The surface that the binder covers on its target, a cupin type-2 domain-containing protein from Micromonosporaceae, is made mostly of β-strands and is rich in nonpolar side chains. The binder, a 73-residue minibinder, lays its N-terminal strand along a target strand and rests two helices on the adjoining surface. All structures and binding effects described here are computed, and none is measured.

Target sequence, possibly one domain of the protein: MRIMTYPVEQGRDITDFGSSGVKFCPLTRIGRGGVAVMHVAAGGEIGRHPATVDQLFVVVAGRGSVCGHDGVWEPIATGKAAFWAAGEEHTTRADEPLVAVVIEVSQETVANHPAS

Starting binder: MRIFEFKGDPEGMVRDLRDVLRENGIDLSPEDLRAIAQAMFEVMERVEDLGFTPEELREAADEAVDELSRESQ

Modelled complex:
């Protein structure tokens, strides 16, 4: 296992999809996907966009709400995770400073190509 | 979208992670599961100050993966 340092101030700011208050910190790659950390400031939003591959969004600090394809918002907080299928449009809003571990993996057999 | 709740202990979280992904058609190798678990625990340790060392969390992830692999035999 590789040990990584990820201070929030060193994360990459994300403004895609109308996102606000979002920092992205990649950690490692797993086949075509990987593991990353997302920080969403209180009142921030990861704007609506489609999942590139199957995605598990594990909240490890804070709370907010998430929404998938059907437009129905669900509360999410530390200890909960949302799963979005490949292609599924989704949105995250933070009520408090929110930290999530984002795990992206493919169901298909990987042909040893670089991750997206 | 599906929402899942994870247990609060490290071993339970690794089992939950594997089970959630399997429910959605993703069957990770032990190596990939271990890598994901270790990365997740390192983040949690830094965010919540859980009182464990990085080595303790790595060992918990390794033990959980090993136990789950034995169950498939």
């Amino acid at each position: 296992m590789r040990i990584m340092t990820y201070p929030v101030e060193q994360g990459r700011d994300i403004t895609d999809f109308g996102s606000s208050g979002v920092k992205f910190c990649p950690l490692t790659r797993i086949g075509r996907g990987g593991v990353a950390v997302m920080h969403v400031a209180a009142g921030g939003e990861i704007g609506r966009h489609p999942a590139t591959v199957d995605q598990l969004f594990v909240v490890v600090a804070g709370r907010g709400s998430v929404c998938g394809h059907d437009g129905v918002w669900e509360p999410i907080a530390t200890g909960k995770a949302a799963f979005w299928a490949a292609g599924e449009e989704h949105t995250t809003r933070a009520d408090e400073p929110l930290v999530a571990v984002v795990i992206e993996v493919s169901q298909e057999t990987v042909a040893n190509h670089p991750a997206s | 979208m599906r929402i899942f709740e994870f247990k609060g202990d490290p071993e339970g979280m690794v089992r939950d992670l594997r089970d959630v992904l399997r429910e959605n058609g993703i069957d990770l190798s032990p190596e990939d599961l271990r890598a994901i678990a270790q990365a997740m625990f390192e983040v949690m340790e830094r965010v919540e100050d859980l009182g464990f060392t990085p080595e303790e969390l790595r060992e918990a992830a390794d033990e959980a993966v090993d136990e789950l692999s034995r169950e498939s035999q």

Each round mutates the current lead, initially the starting binder, and is compared with it.

## Round 1: positions 5, 36 and 59

Mutating E to T at position 5, I to A at 36 and E to R at 59 is predicted to strengthen binding. In the binder's strand, T5 hydrogen-bonds to target K80, against which the glutamate simply rested. In the second helix, A36 only grazes target I30 and V35 and gives up the isoleucine's contact with I103. Binder L21 now meets target L56, and binder D32 hydrogen-bonds to the target's G31 backbone, so the smaller residue may let the helices settle. Position 59 stays clear of the target. No mutation can be credited alone, and all three enter the current lead.

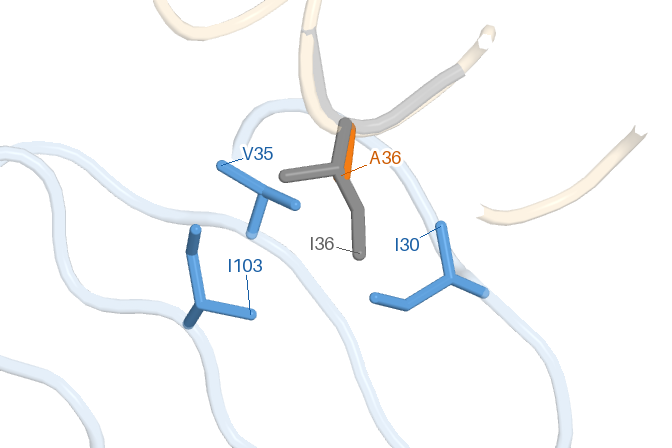
I to A at position 36 beside target I30, V35 and I103, with the old side chain gray, the new one orange and target residues blue. Only one of the repeated predictions is pictured each time, with dashes for its possible hydrogen bonds; a bond that most other predictions lack is treated as absent in the text.

## Round 2: positions 17 and 35

The computed effect of L to E at position 17 with A to V at 35 is a large decrease in binding. No reliable complex emerges. In the lead, L17 of the first helix lies against target I103, while A35 only brushes target I30. A charge on this nonpolar patch is the likelier cause, though the mutations are not separated.

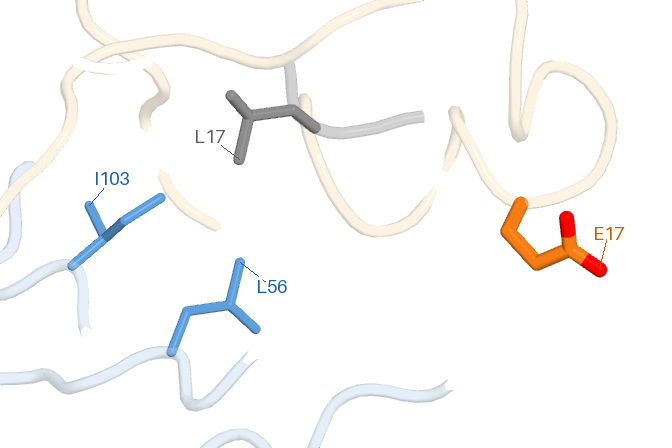
L to E at position 17, overlaid on the lead's pose, with target L56 and I103.

## Round 3: position 46

With R to M at position 46, the binder is expected to bind much as before. Both side chains lie against target Y6 from the second helix, suggesting that the contact needs a long aliphatic stem more than a charge. The lead retains arginine.

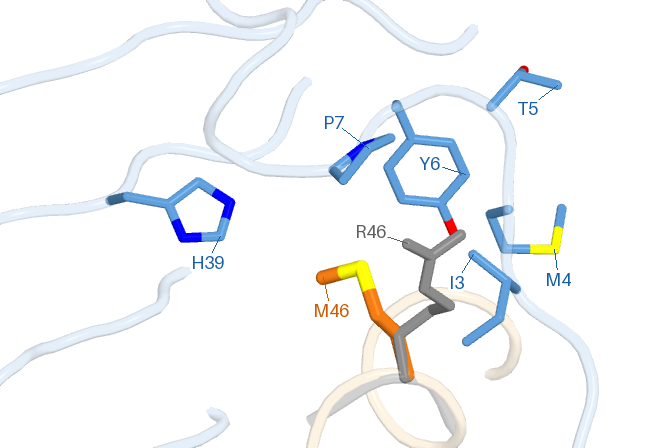
R to M at position 46 near target M4, Y6 and P7.

## Round 4: positions 26, 46 and 47

Combining I to L at position 26, R to M at 46 and V to F at 47 weakens predicted binding. Binder L26, in the loop between the first two helices, keeps target D54, F83 and V105. M46 leaves target Y6 and just reaches M4, while F47 retains target A61 and V99 but loses V60. Since M46 alone was neutral, the altered shape at 26 or the bulk at 47 is probably responsible.

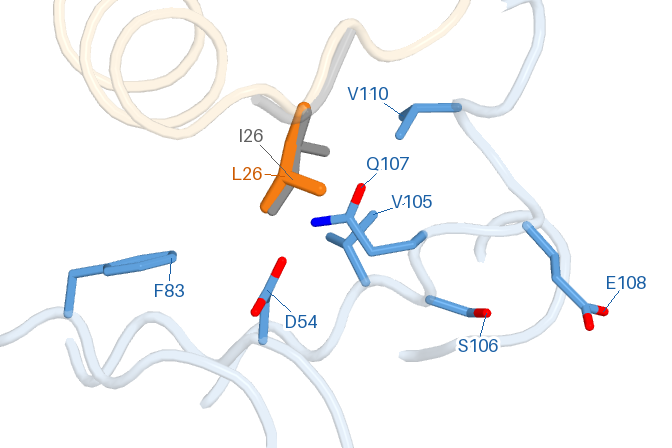
I to L at position 26 among target D54, F83 and V105.

## Round 5: position 17

For L to K at position 17, the modelled change is a steep fall in binding. The variant has no dependable placement on the target. This mutation stands alone, and together with round 2 it suggests that a charge of either sign is a poor substitute for leucine against target I103.

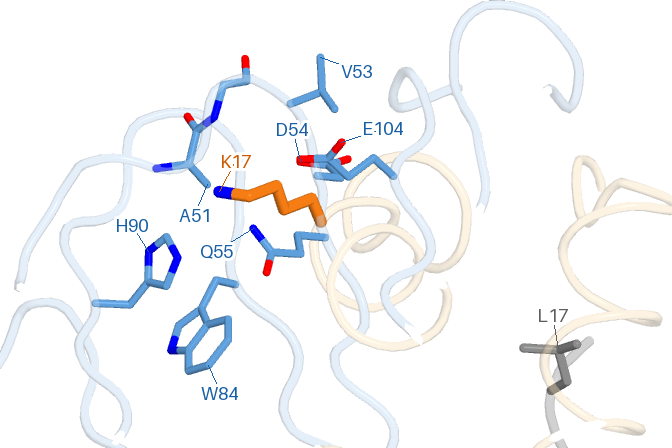
L to K at position 17, overlaid on the lead's pose, with target D54, Q55 and E104.

## Round 6: positions 40 and 45

With M to V at position 40 and E to R at 45, the binder is predicted to bind less avidly. V40 still meets target V101, and R45 loses the glutamate's faint contact with target R2. A short, β-branched valine may fill the space less well and suits a helix poorly, but the charge reversal could also contribute.

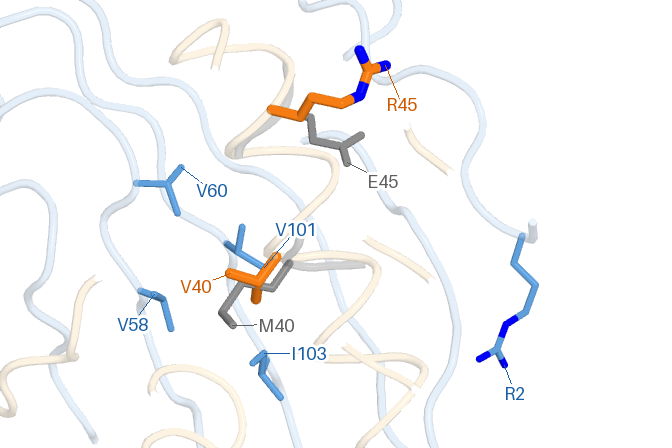
M to V at position 40 and E to R at 45, with target R2, V60 and V101.

## Round 7: positions 21 and 36

Changing L to A at position 21 and A to R at 36 greatly weakens predicted binding. No convincing complex is found. The first mutation removes the leucine that covers target L56, and the second puts a long, charged side chain beside target I30 and V35. Either could disrupt this nonpolar region.

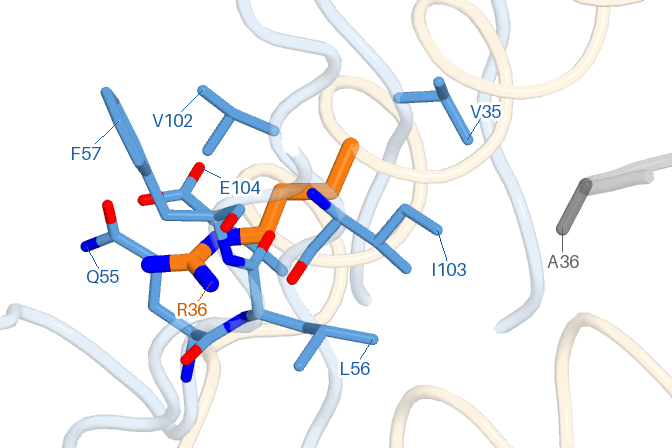
A to R at position 36, overlaid on the lead's pose, with target V35, L56 and I103.

## Round 8: position 38

The computed result of Q to F at position 38 is an increase in binding. Neither residue makes lasting contact with the target from this site in the second helix, so the interface contacts do not explain the gain. F38 joins the current lead.

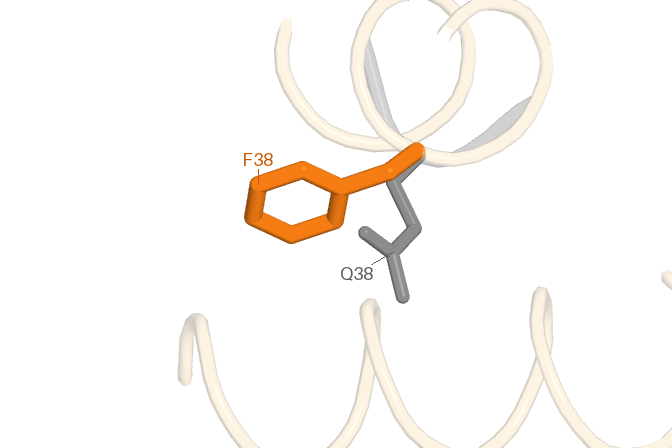
Q to F at position 38, with no target residue near enough to be drawn.

## Round 9: positions 4 and 25

With F to K at position 4 and G to A at 25, the binder is expected to bind far less avidly. Its placement becomes uncertain. In the lead, F4 pairs its backbone with target A81 and leans on target F83, while the backbone of loop residue G25 hydrogen-bonds to target Q107. Lysine lacks the aromatic surface, and alanine may resist a turn that glycine allows.

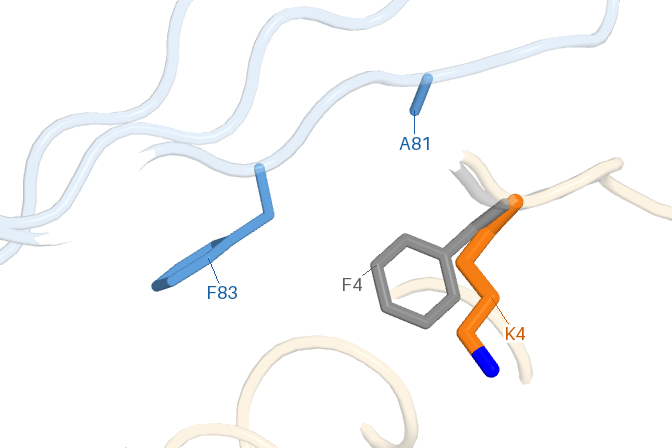
F to K at position 4 with target A81 and F83.

## Round 10: position 46

Mutating R to K at position 46 leaves predicted binding about the same. Here the lead's arginine contacts target M4, whereas lysine lies against target Y6. As with methionine, a long, flexible side chain appears sufficient, and the lead is unchanged.

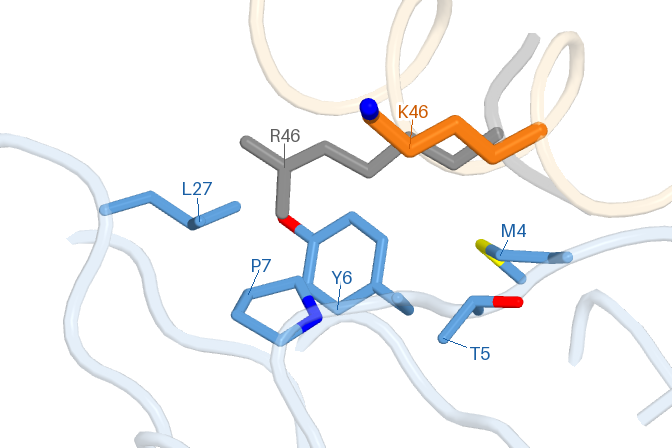
R to K at position 46 near target M4 and Y6.

## Round 11: positions 3 and 36

The modelled effect of I to V at position 3 with A to G at 36 is a large loss of binding. Binder V3 keeps target E74 and A82, while G36 retains only a trace of contact with target I30. Binder F4 gains target L56 and A81, but binder M1, D32 and M40 lose target A82, I30 and V101, respectively. Glycine may loosen the helix, or the shorter valine may shift the strand.

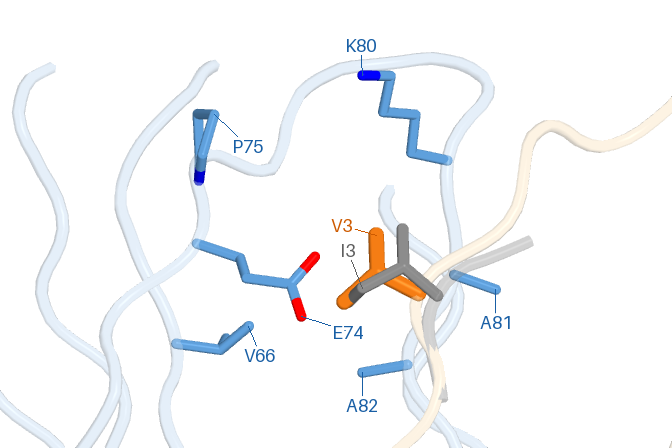
I to V at position 3 with target V66, E74 and A82.

## Round 12: positions 2, 3 and 26

With R to M at position 2, I to V at 3 and I to V at 26, predicted binding is much weaker. Binder M2 preserves the backbone pairing with target F83, but V26 no longer reaches that ring. The shifts at binder M1, F4 and M40 recur from round 11, which casts suspicion on the shared V3 without isolating it.

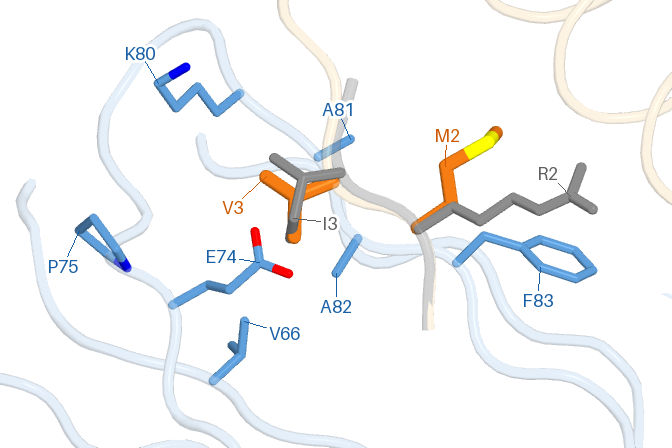
I to V at position 3 and R to M at 2, with target E74, A82 and F83.

## Round 13: positions 24 and 45

Changing N to V at position 24 and E to N at 45 is predicted to strengthen binding. At the end of the first helix, V24 meets target F83 as asparagine did, and a nonpolar side chain plausibly suits that ring better. Position 45 has no persistent target contact before or after, though its contribution cannot be excluded. Both mutations pass into the current lead.

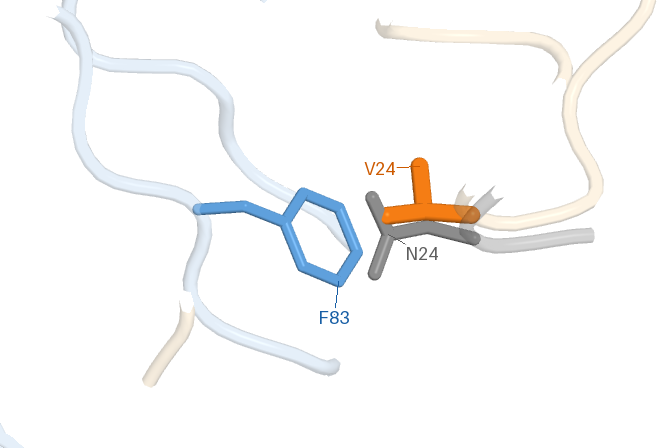
N to V at position 24 beside target F83.

## Round 14: positions 27 and 50

For D to R at position 27 with L to I at 50, the computed change is a decrease in binding. Both are loop positions that stay off the target. Binder A39 loses its contact with target L27, hinting at an indirect effect whose origin is unclear.

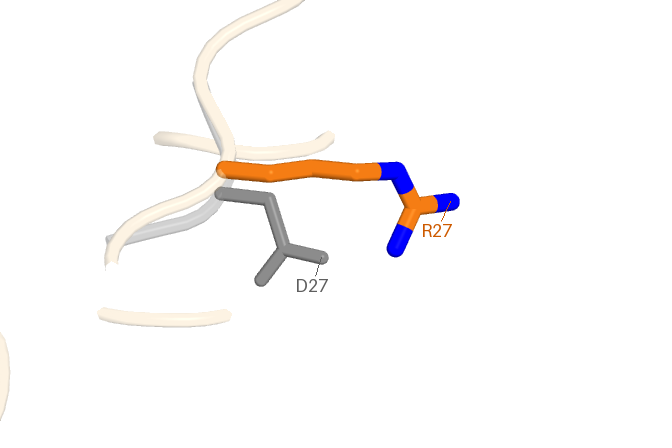
D to R at position 27, with no target residue within drawing range.

## Round 15: positions 40, 42 and 50

With M to L at position 40, E to L at 42 and L to I at 50, the binder is expected to bind about as before. L40 preserves the contact with target V101, L42 skims target M4 and Y6, and I50 remains away from the interface. Leucine seems an adequate stand-in at 40, but the lead is kept.

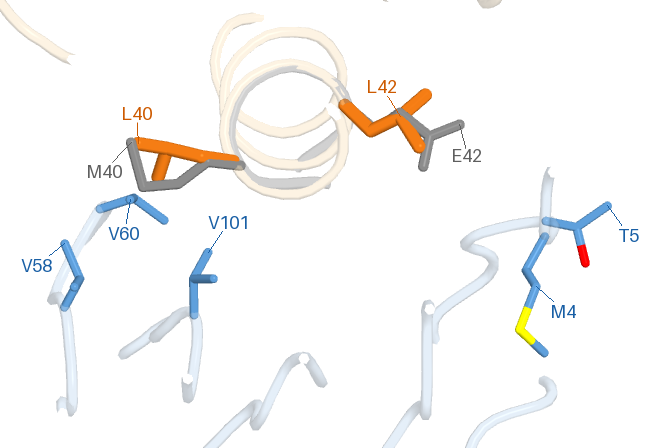
M to L at position 40 and E to L at 42, with target M4, V60 and V101.

## Round 16: positions 40 and 68

Pairing M to L at position 40 with L to A at 68 weakens predicted binding. L40 again meets target V101, while binder M1 loses target A82. Position 68, in the third helix, does not engage the target. Since L40 was tolerated in round 15, the alanine may be undermining the binder's own fold.

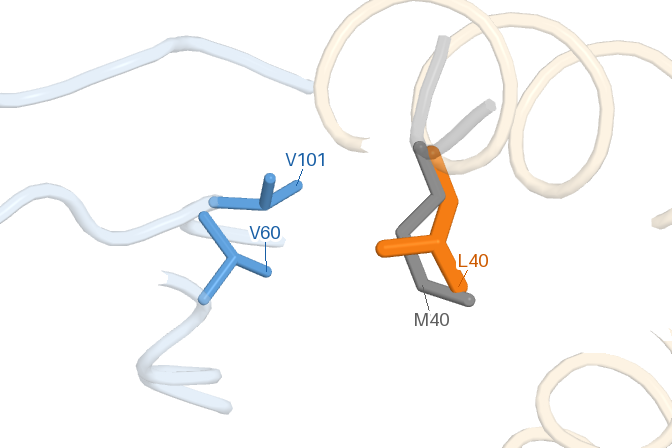
M to L at position 40 with target V60 and V101.

## Round 17: positions 10 and 27

The modelled change for P to L at position 10 with D to R at 27 is essentially none. Neither site engages the target, although binder L21 loses target L56, and the lead stands. R27 and I50 have now each appeared in a neutral variant, leaving round 14 unexplained.

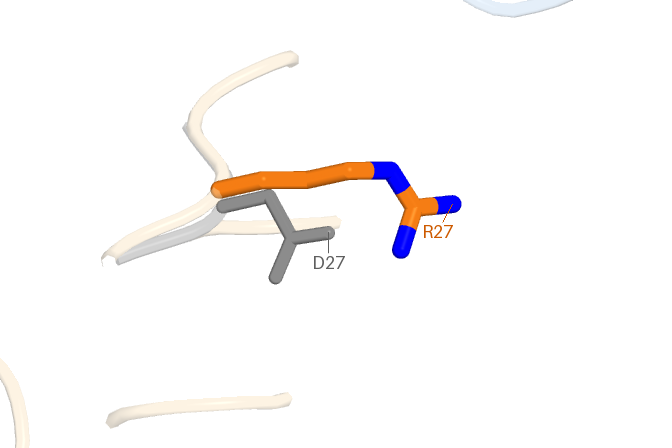
D to R at position 27, shown without target residues because none lies close enough.

## Round 18: positions 1, 3 and 28

With M to Y at position 1, I to M at 3 and L to W at 28, the binder is predicted to bind far less avidly. No trustworthy complex results. The lead's M1 nestles among target V66, C67, G68, E74, A82 and W84, with a backbone hydrogen bond to target E88. Binder I3 covers target A82, and binder L28 meets target I30 and V105. The aromatic rings may be too bulky, but no single mutation can be blamed.

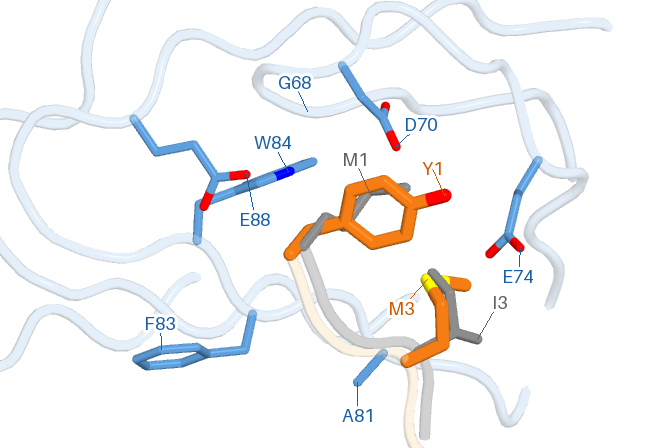
M to Y at position 1 and I to M at 3, with target G68, E74, W84 and E88.

## Round 19: position 43

Mutating V to L at position 43 sharply weakens predicted binding. Leucine keeps the valine's contacts with target Y6, V37 and V101 and adds V60 and V99. However, binder A39 loses target L27 and V35, and binder V47 trades target V99 for A61. The larger side chain probably props the second helix out of position, so touching more of the target need not mean a better fit.

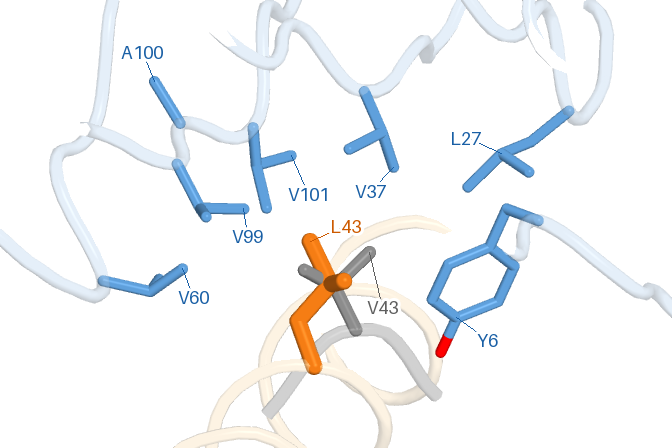
V to L at position 43 among target Y6, V37, V60, V99 and V101.

## What the target wants

The best design is the lead from round 13, carrying T5, V24, A36, F38, N45 and R59. It has a confidently modelled interface and is predicted to bind far better than the starting binder.

Final binder: MRIFTFKGDPEGMVRDLRDVLREVGIDLSPEDLRAAAFAMFEVMNRVEDLGFTPEELRRAADEAVDELSRESQ

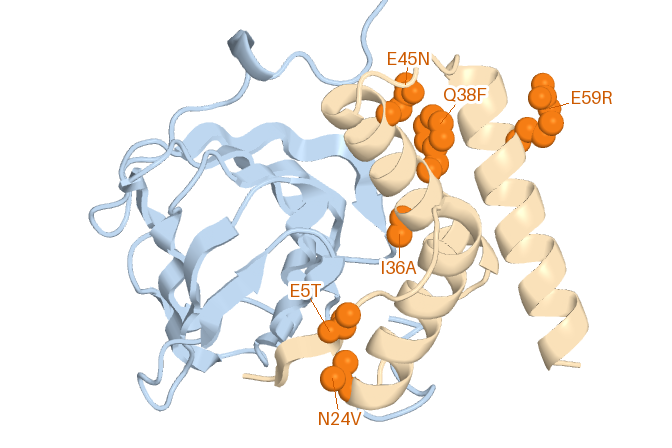
The final complex, with the target pale blue, the binder pale orange and side chains that differ from the start as orange spheres.

The predictions favor an N-terminal strand whose backbone at binder positions 2, 4 and 6 pairs with target F83, A81 and G79. They support keeping binder M1 in its pocket beside target W84, nonpolar I3, F4 and F6 along the strand, and a hydrogen-bonding residue at 5 facing target K80.

Over the nonpolar surface, they favor closely sized aliphatic side chains on the binder: leucines at 17 and 21 against target I103 and L56, valine at 24 against target F83, and I26 and L28 by target V105. The second helix does best with alanine at 36, methionine or leucine at 40, and valines at 43 and 47. Position 46 accepts arginine, lysine or methionine, and phenylalanine is favored at 38 without an evident target contact.

The clearest things to avoid are a charge at binder position 17 and extra bulk at 43. Less certainly, because the mutations came in combination, the predictions disfavor shortening I3, placing glycine or arginine at 36, introducing large rings at 1, 28 or 47, and trimming L68 away from the interface.